User: The target is a bacterial rhamnogalacturonan lyase domain-containing protein, possibly just one domain of it, and the design is a 74-residue minibinder.

Target: MTTGLKIETGFFPLAFFLHFVTPTIEINGKKYKKEWGLHLFQLTPGDYVVKISFPYIGMSDCGANEIKVSLSEGETRIIIYSMPPWIFAKGSIRVV

Starting binder: DNERKRLKKELQEIADKLEELKKIANKKHKKQIKALIKLIEIDIEEYDEPKILREFLAFMQYNFLMMQKSVANQ

Structure prediction before any mutation:
Amino acid sequence: MTTGLKIETGFFPLAFFLHFVTPTIEINGKKYKKEWGLHLFQLTPGDYVVKISFPYIGMSDCGANEIKVSLSEGETRIIIYSMPPWIFAKGSIRVV
Amino acid sequence: DNERKRLKKELQEIADKLEELKKIANKKHKKQIKALIKLIEIDIEEYDEPKILREFLAFMQYNFLMMQKSVANQ
Repeated sequence: MTTGLKIETGFFPLAFFLHFVTPTIEINGKKYKKEWGLHLFQLTPGDYVVKISFPYIGMSDCGANEIKVSLSEGETRIIIYSMPPWIFAKGSIRVV
Repeated sequence: DNERKRLKKELQEIADKLEELKKIANKKHKKQIKALIKLIEIDIEEYDEPKILREFLAFMQYNFLMMQKSVANQ
């Protein structure tokens, strides 16, 4: 039984060319550079602000969006981030 | 082979339409349009496989329409 977040980052299927960039996952200000895909973060119970963005074409914060999530002891929540089909928009981020 | 050439031609046509759209765009939108044109130029140079080019063409067609709407609302 673990407390944490499963964070999945992906891009719209027709944007495969973004495979060459590495998104940044920020949890309460701490930054992690993780490849697109699913990543597990073990955390203590508490409240978290999760921000996700990626760098592209001289822009460091493409698709930036954030969401707040609370974790109870032994709870794992799932956050899904998707790069938007409009490259200049905020990404889609939700808690499942 | 002929599909590859057609796809790259269609991508170049989108880049040409973006150049025309840029002429009436404000400073913010000009920067966005320049970024899209550069993306097309990079991908035409980097990819020859029709499946990848088809996916990129669809993506650029959508982003062109969205860029067009954005400029219209400036």

What is the site like?

Expert: It is largely hydrophobic. The target offers helical F16 and F17, plus loops carrying F12, L14, A15, Y56 to M59, and P85 to F88. The binder meets it mainly with helices 2 and 3. Every structure and outcome here is a computed prediction, with no assay behind it. Each step changes the best design so far, called the reference.

User: Quick check on Q32F/Y47I/F59I: predicted gain, loss, or wash?

Expert: A large loss, with no reliable model of the complex. In the reference, binder Q32 rests on target F88, binder Y47 on target F20, and binder F59 on target L14, F17, M83 and I87. Isoleucine may fill that last space poorly, but the changes can't be separated.

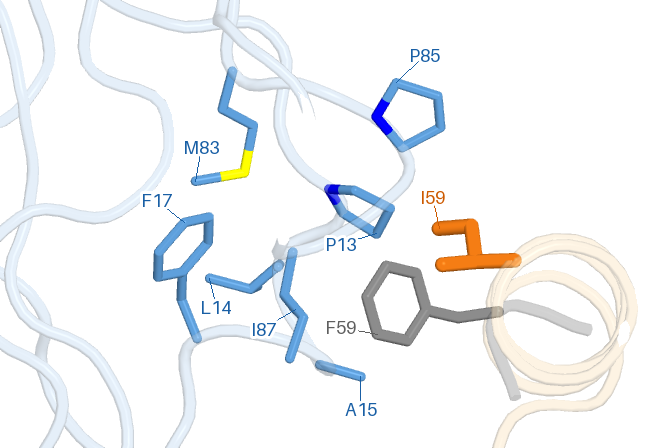
F59I near target L14, F17, M83 and I87, with the old side chain gray, the new one orange and target residues blue. These views use one predicted model apiece and draw its polar contacts as dashes; a bond that most other predictions lack is treated as absent in the text.

User: Is L36Q/E55F predicted to improve on the reference?

Expert: No, it's far worse, and its placement is uncertain. Binder L36 normally lies against target F88, and binder E55 against target L14. A polar amide may suit F88 less than leucine does, though the added ring could also be responsible.

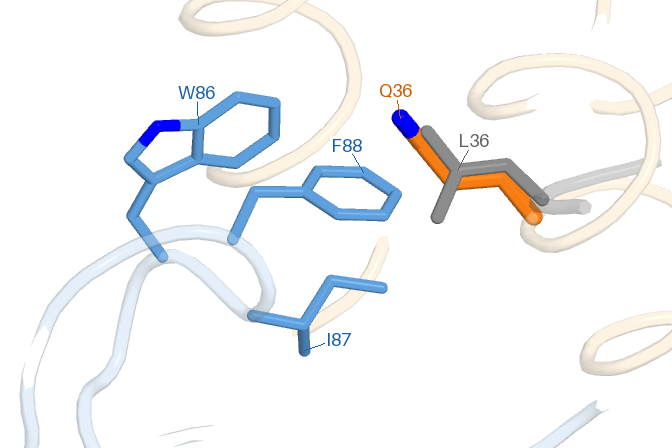
L36Q beside target W86, I87 and F88.

User: How would you describe the expected impact of L36Y/L39M/E55W?

Expert: Strongly negative, again without a trustworthy pose. Besides the same two positions, it alters binder L39, which meets target F17 and Y56. Crowding by the large rings is plausible but unconfirmed.

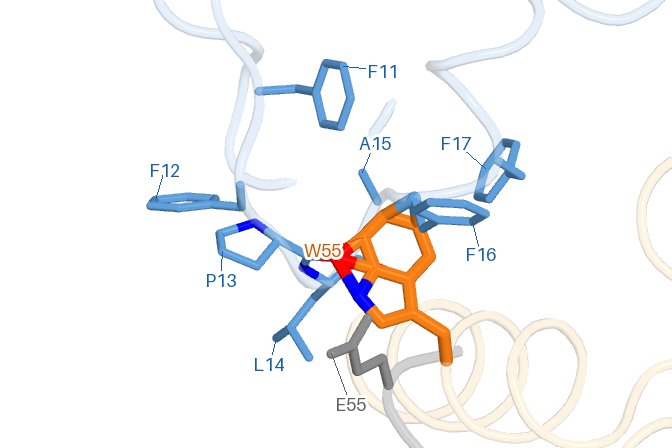
E55W beside the target stretch from F11 to F17.

User: Does L36V/D43L come out as a gain, loss, or wash?

Expert: A predicted wash, so the reference stays. Binder V36 keeps leucine's contact with target F88, and binder L43 settles against target F17, which aspartate only grazed. A smaller hydrophobe seems tolerable at 36.

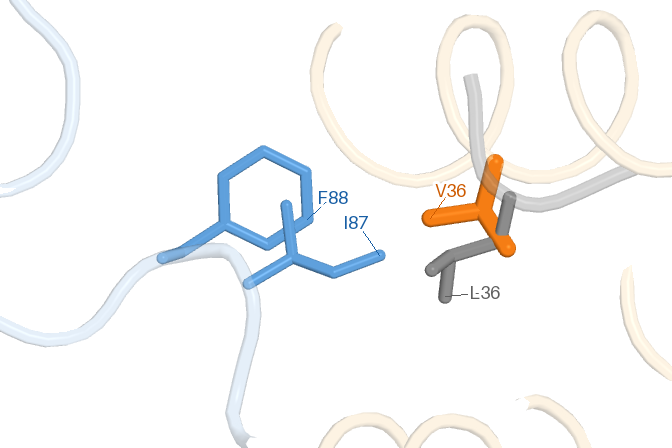
L36V next to target I87 and F88.

User: Should M60F/S70E bind better than the reference?

Expert: Yes, it's a predicted improvement and becomes the reference. Binder E70 reaches target W86, which serine did not, perhaps by laying its longer chain along the ring. Binder position 60 makes no lasting target contact before or after, while binder E55 and F56 pick up target F16. Neither change can be credited alone.

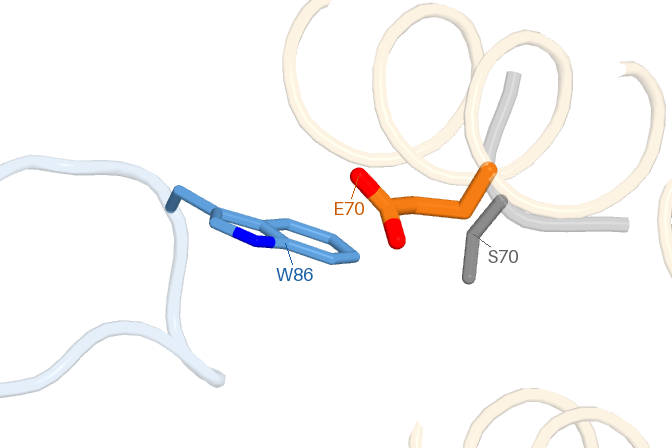
S70E next to target W86.

User: What impact is L39T/E55D/F56H likely to have?

Expert: Positive in the prediction, and all three changes carry forward. Binder L39 lay against target Y56 and I57, whereas threonine touches target F17 and hydrogen-bonds to Y56. Binder D55 leaves target F16 and just brushes L14, and binder H56 keeps F16 but lets go of F17. Threonine's pairing of methyl and hydroxyl may suit this spot, though it isn't tested alone.

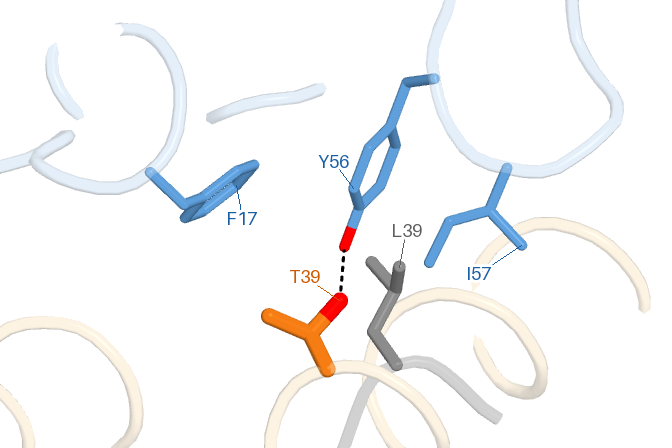
L39T among target F17, Y56 and I57.

User: And T39A/E70V: gain, loss, or wash?

Expert: A predicted loss. Binder A39 touches target Y56 and I57 but gives up the hydrogen bond and the F17 contact. Binder V70 hardly reaches target W86. Both shorter side chains surrender something, so either could matter.

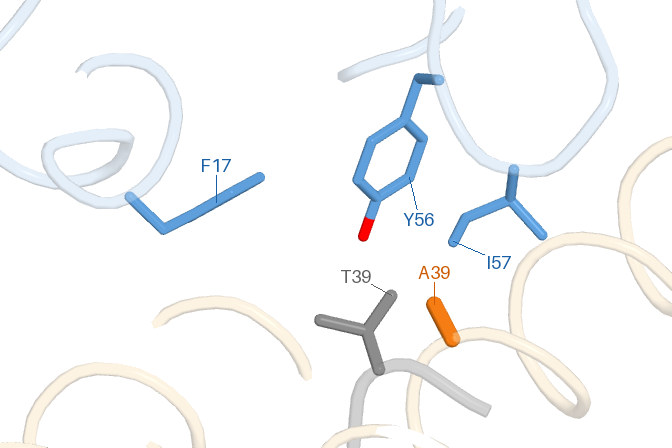
T39A with target F17, Y56 and I57.

User: Is A35F/Y62F an improvement in the model?

Expert: No, it's a step backward. Binder A35 nestles against target Y56 and I57, with a backbone hydrogen bond to Y56. Phenylalanine also reaches target M59 and F88, but that bond goes, as does the one from binder T39. Binder F62 keeps target P85 and W86 and adds L14. Bulk at 35 may disturb the close fit.

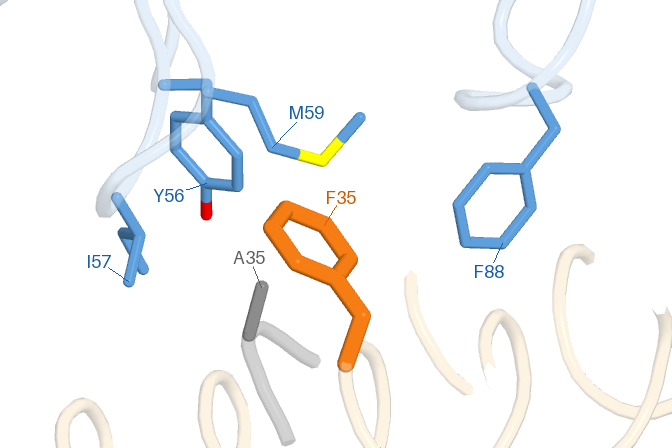
A35F among target Y56, I57, M59 and F88.

User: How would you describe the effect of K31P/D43E?

Expert: Negative, as predicted. Binder K31 hydrogen-bonds to the backbone of target G58 and leans on target M59. Proline does neither and may strain helix 2. Binder E43 gains a hydrogen bond to target Y56, apparently too little to compensate.

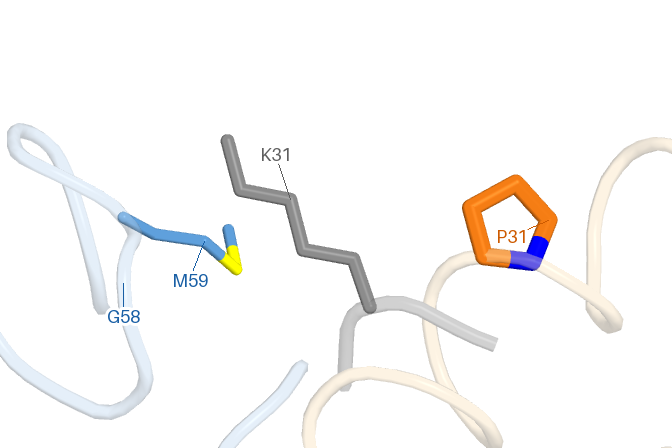
K31P near target G58 and M59.

User: Quick check on D43L/F59S: which way does it go?

Expert: A large predicted loss, and the binder shifts. Binder F59 covers target L14, A15, F16 and F17, while serine retains only F17. Binder L43 merely skims target I57. Since D43L was part of an earlier wash, the missing ring is the likelier cause.

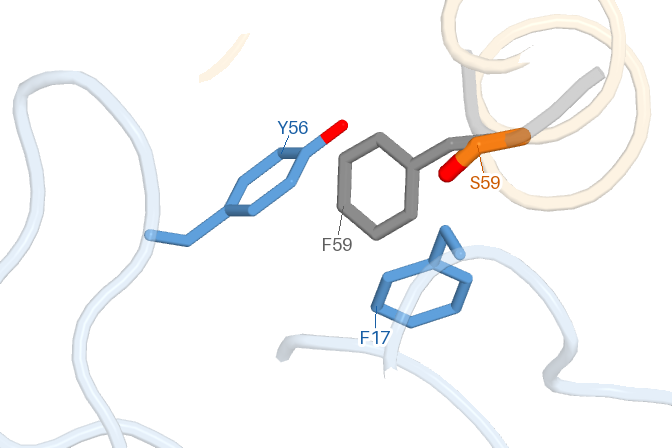
F59S with target F17 and Y56, the two binders superimposed.

User: Does D43E/H56D improve on the reference?

Expert: No, it's predicted to be on par, and isn't kept. Binder D56 trades histidine's contact with target F16 for a hydrogen bond to that residue's backbone, possibly an even exchange. Binder E43 stays clear of the target, which aspartate only grazed.

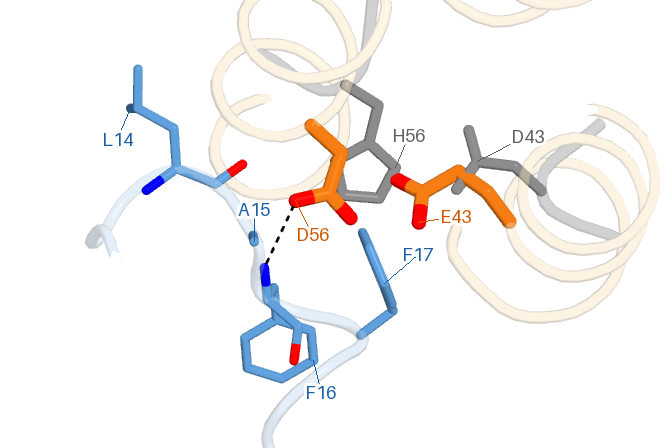
H56D and D43E near target L14, A15, F16 and F17.

User: What is the expected impact of Q32D/A35I/K38R?

Expert: Negative, most likely. Binder D32 still meets target F88, but binder I35 moves from target Y56 and I57 to M59 and F88, and binder R38 loses lysine's contact with I57. Binder T39's hydrogen bond disappears too, again suggesting limited room at 35.

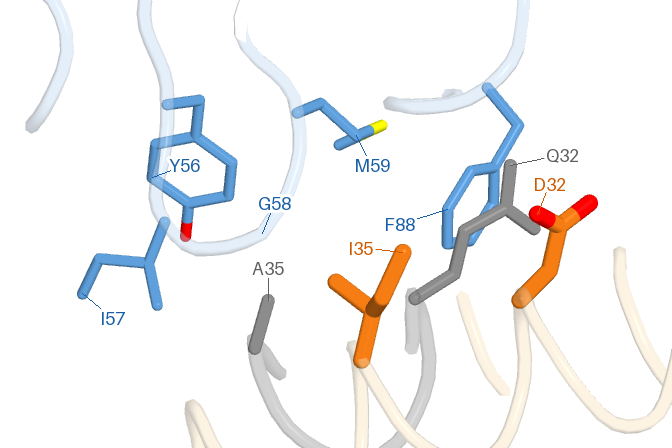
A35I and Q32D near target Y56 to M59 and F88.

User: Gain, loss, or wash for F59Y/L65F?

Expert: A predicted gain, making this the reference. Binder Y59 keeps target L14, A15 and F17, gives up F16, reaches F12 and P85, and hydrogen-bonds to the P85 backbone. Tyrosine plausibly preserves the ring's fit while satisfying a backbone carbonyl. Binder position 65 stays off the target with either residue, though an indirect contribution is possible.

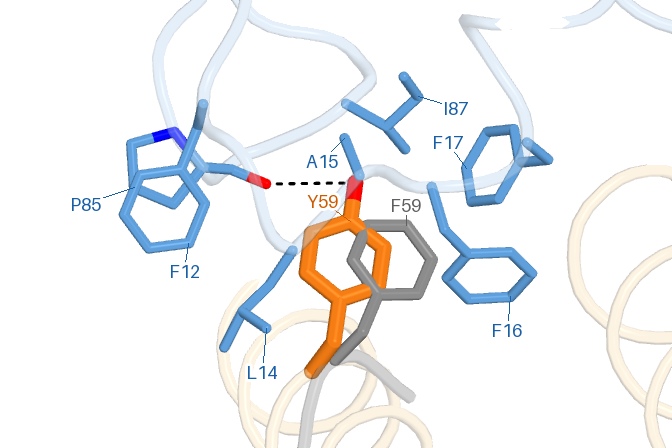
F59Y among target F12, L14, A15, F17 and P85.

User: Is H56F/A58I expected to beat the reference?

Expert: No, it's far worse. Binder F56 adds target F17 to histidine's F16 contact, and binder I58 newly touches target L14. Yet on helix 2, binder K31, A35 and K38 lose contacts with target M59, Y56 and I57, respectively. Extra bulk on helix 3 may unseat its neighbor.

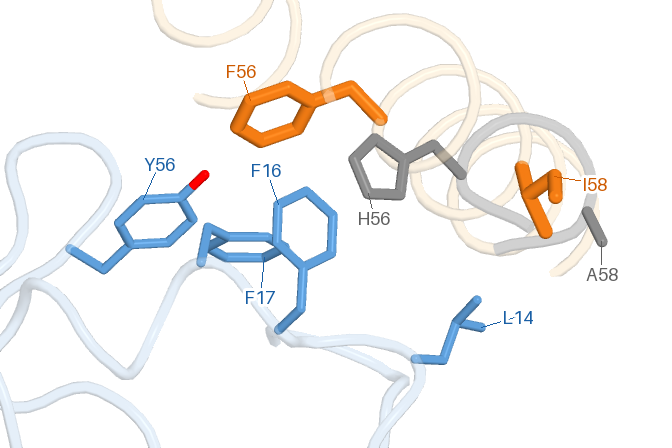
H56F and A58I near target L14, F16, F17 and Y56.

User: How would you describe the impact of E46K/I52L/H56F?

Expert: Strongly negative in the prediction. Binder F56 moves from target F16 to F17, binder L52 takes up F16, and binder position 46 remains away from the target. The same helix 2 contacts vanish.

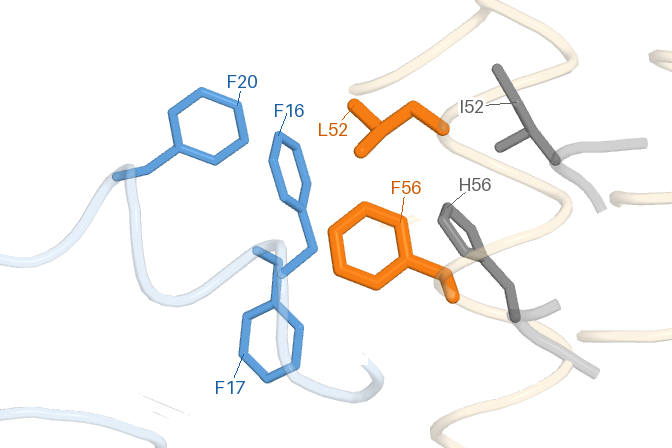
H56F and I52L near target F16, F17 and F20.

User: Quick check on K31M/Q32V/A35R: gain, loss, or wash?

Expert: A large predicted loss, with no dependable pose. In the reference, these binder positions meet target M59, F88, and Y56 with I57, respectively. A long, charged arginine may fit badly in alanine's place, but no contacts are available to confirm it.

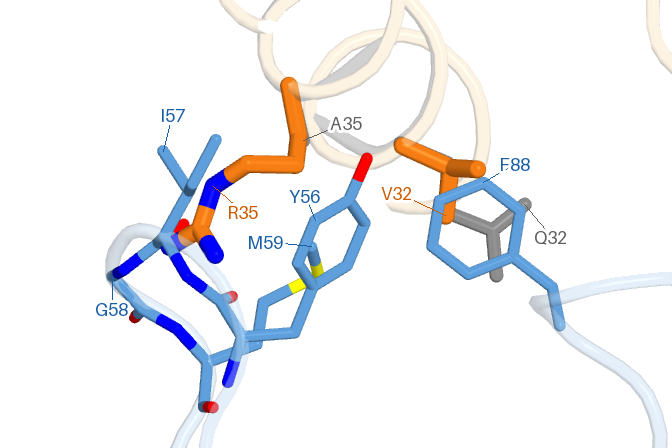
A35R and Q32V superimposed on the reference, near target Y56 to M59 and F88.

User: Is A35G/D43E an improvement?

Expert: No, it's predicted to bind less well. Binder G35 makes a backbone hydrogen bond to target Y56 but lacks the methyl that sat against Y56 and I57, and glycine tends to loosen helices. Binder E43 only skims target F16 and F17, where aspartate rested on F16.

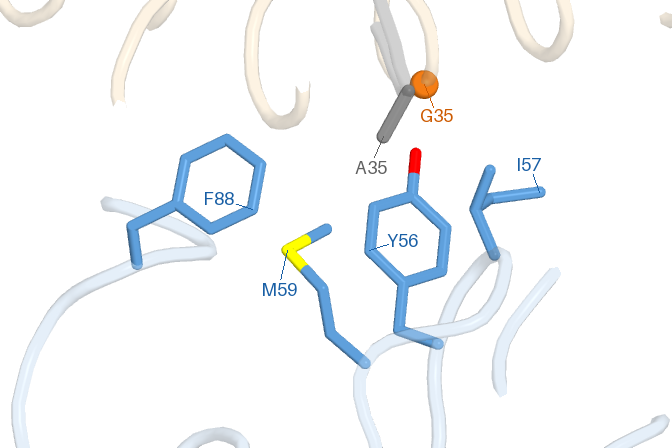
A35G near target Y56, I57, M59 and F88.

User: What impact should E46K/H56F have?

Expert: A strongly negative one, with a shifted pose in the model. Binder K46 makes no lasting contact, binder F56 swaps target F16 for F17, and the same helix 2 contacts go. H56F is common to the steps showing this pattern, so it is the suspect, though never tested alone. The starting binder has F56, so any penalty probably depends on the changes made since.

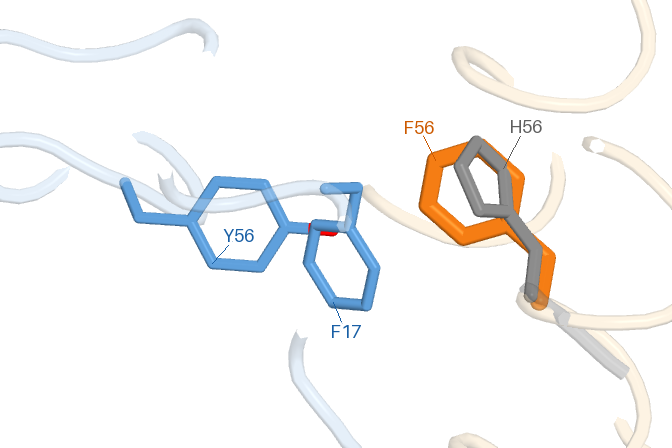
H56F with target F17 and Y56, the two binders superimposed.

User: And H56I/Y59F/N63W: gain, loss, or wash?

Expert: A large predicted loss. Binder I56 loses target F16. Binder F59 keeps only target F12 and L14, without tyrosine's hydrogen bond. Binder N63 bonds to the backbones of target P85 and I87, whereas tryptophan touches more of the target but keeps only the P85 bond. Lost polar anchors and crowding may both contribute.

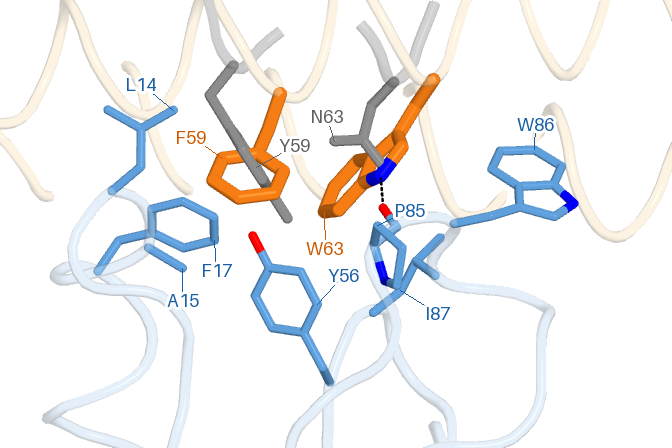
Y59F and N63W among target L14, F17, Y56 and P85 to I87.

User: Which design comes out best overall?

Expert: The one carrying L39T/E55D/F56H/F59Y/M60F/L65F/S70E. It is predicted to bind far better than the start, with a confidently modelled interface.

Final binder: DNERKRLKKELQEIADKLEELKKIANKKHKKQIKALIKTIEIDIEEYDEPKILRDHLAYFQYNFFMMQKEVANQ

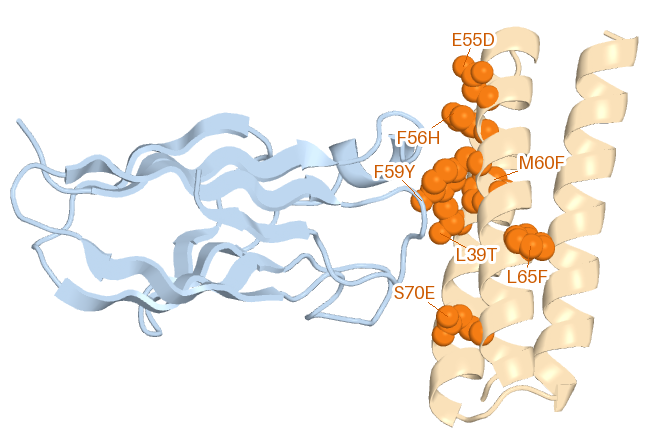
The final complex, with the target pale blue, the binder pale orange and side chains differing from the start as orange spheres.

User: So what does this target want from a binder?

Expert: The predictions favor close hydrophobic contact secured by hydrogen bonds, although changes always come in groups, so individual preferences are inferred. On binder helix 3, they favor tyrosine at 59, lying across target F12, L14, A15 and F17 and bonding to the P85 backbone, and asparagine at 63 for the P85 and I87 backbones. Binder Y62, M66, M67 and E70 surround target W86, and polar histidine or aspartate at binder 56 suits target F16.

On binder helix 2, they favor alanine at 35 and threonine at 39 against target Y56, a modest hydrophobe at 36 against target F88, and lysines at 31 and 38 for target M59 and I57. They disfavor bulk or glycine at binder 35, proline at 31, losing the ring at 59, and returning phenylalanine to 56 in the final design. New contacts seem to help little when they displace helix 2 or cost hydrogen bonds.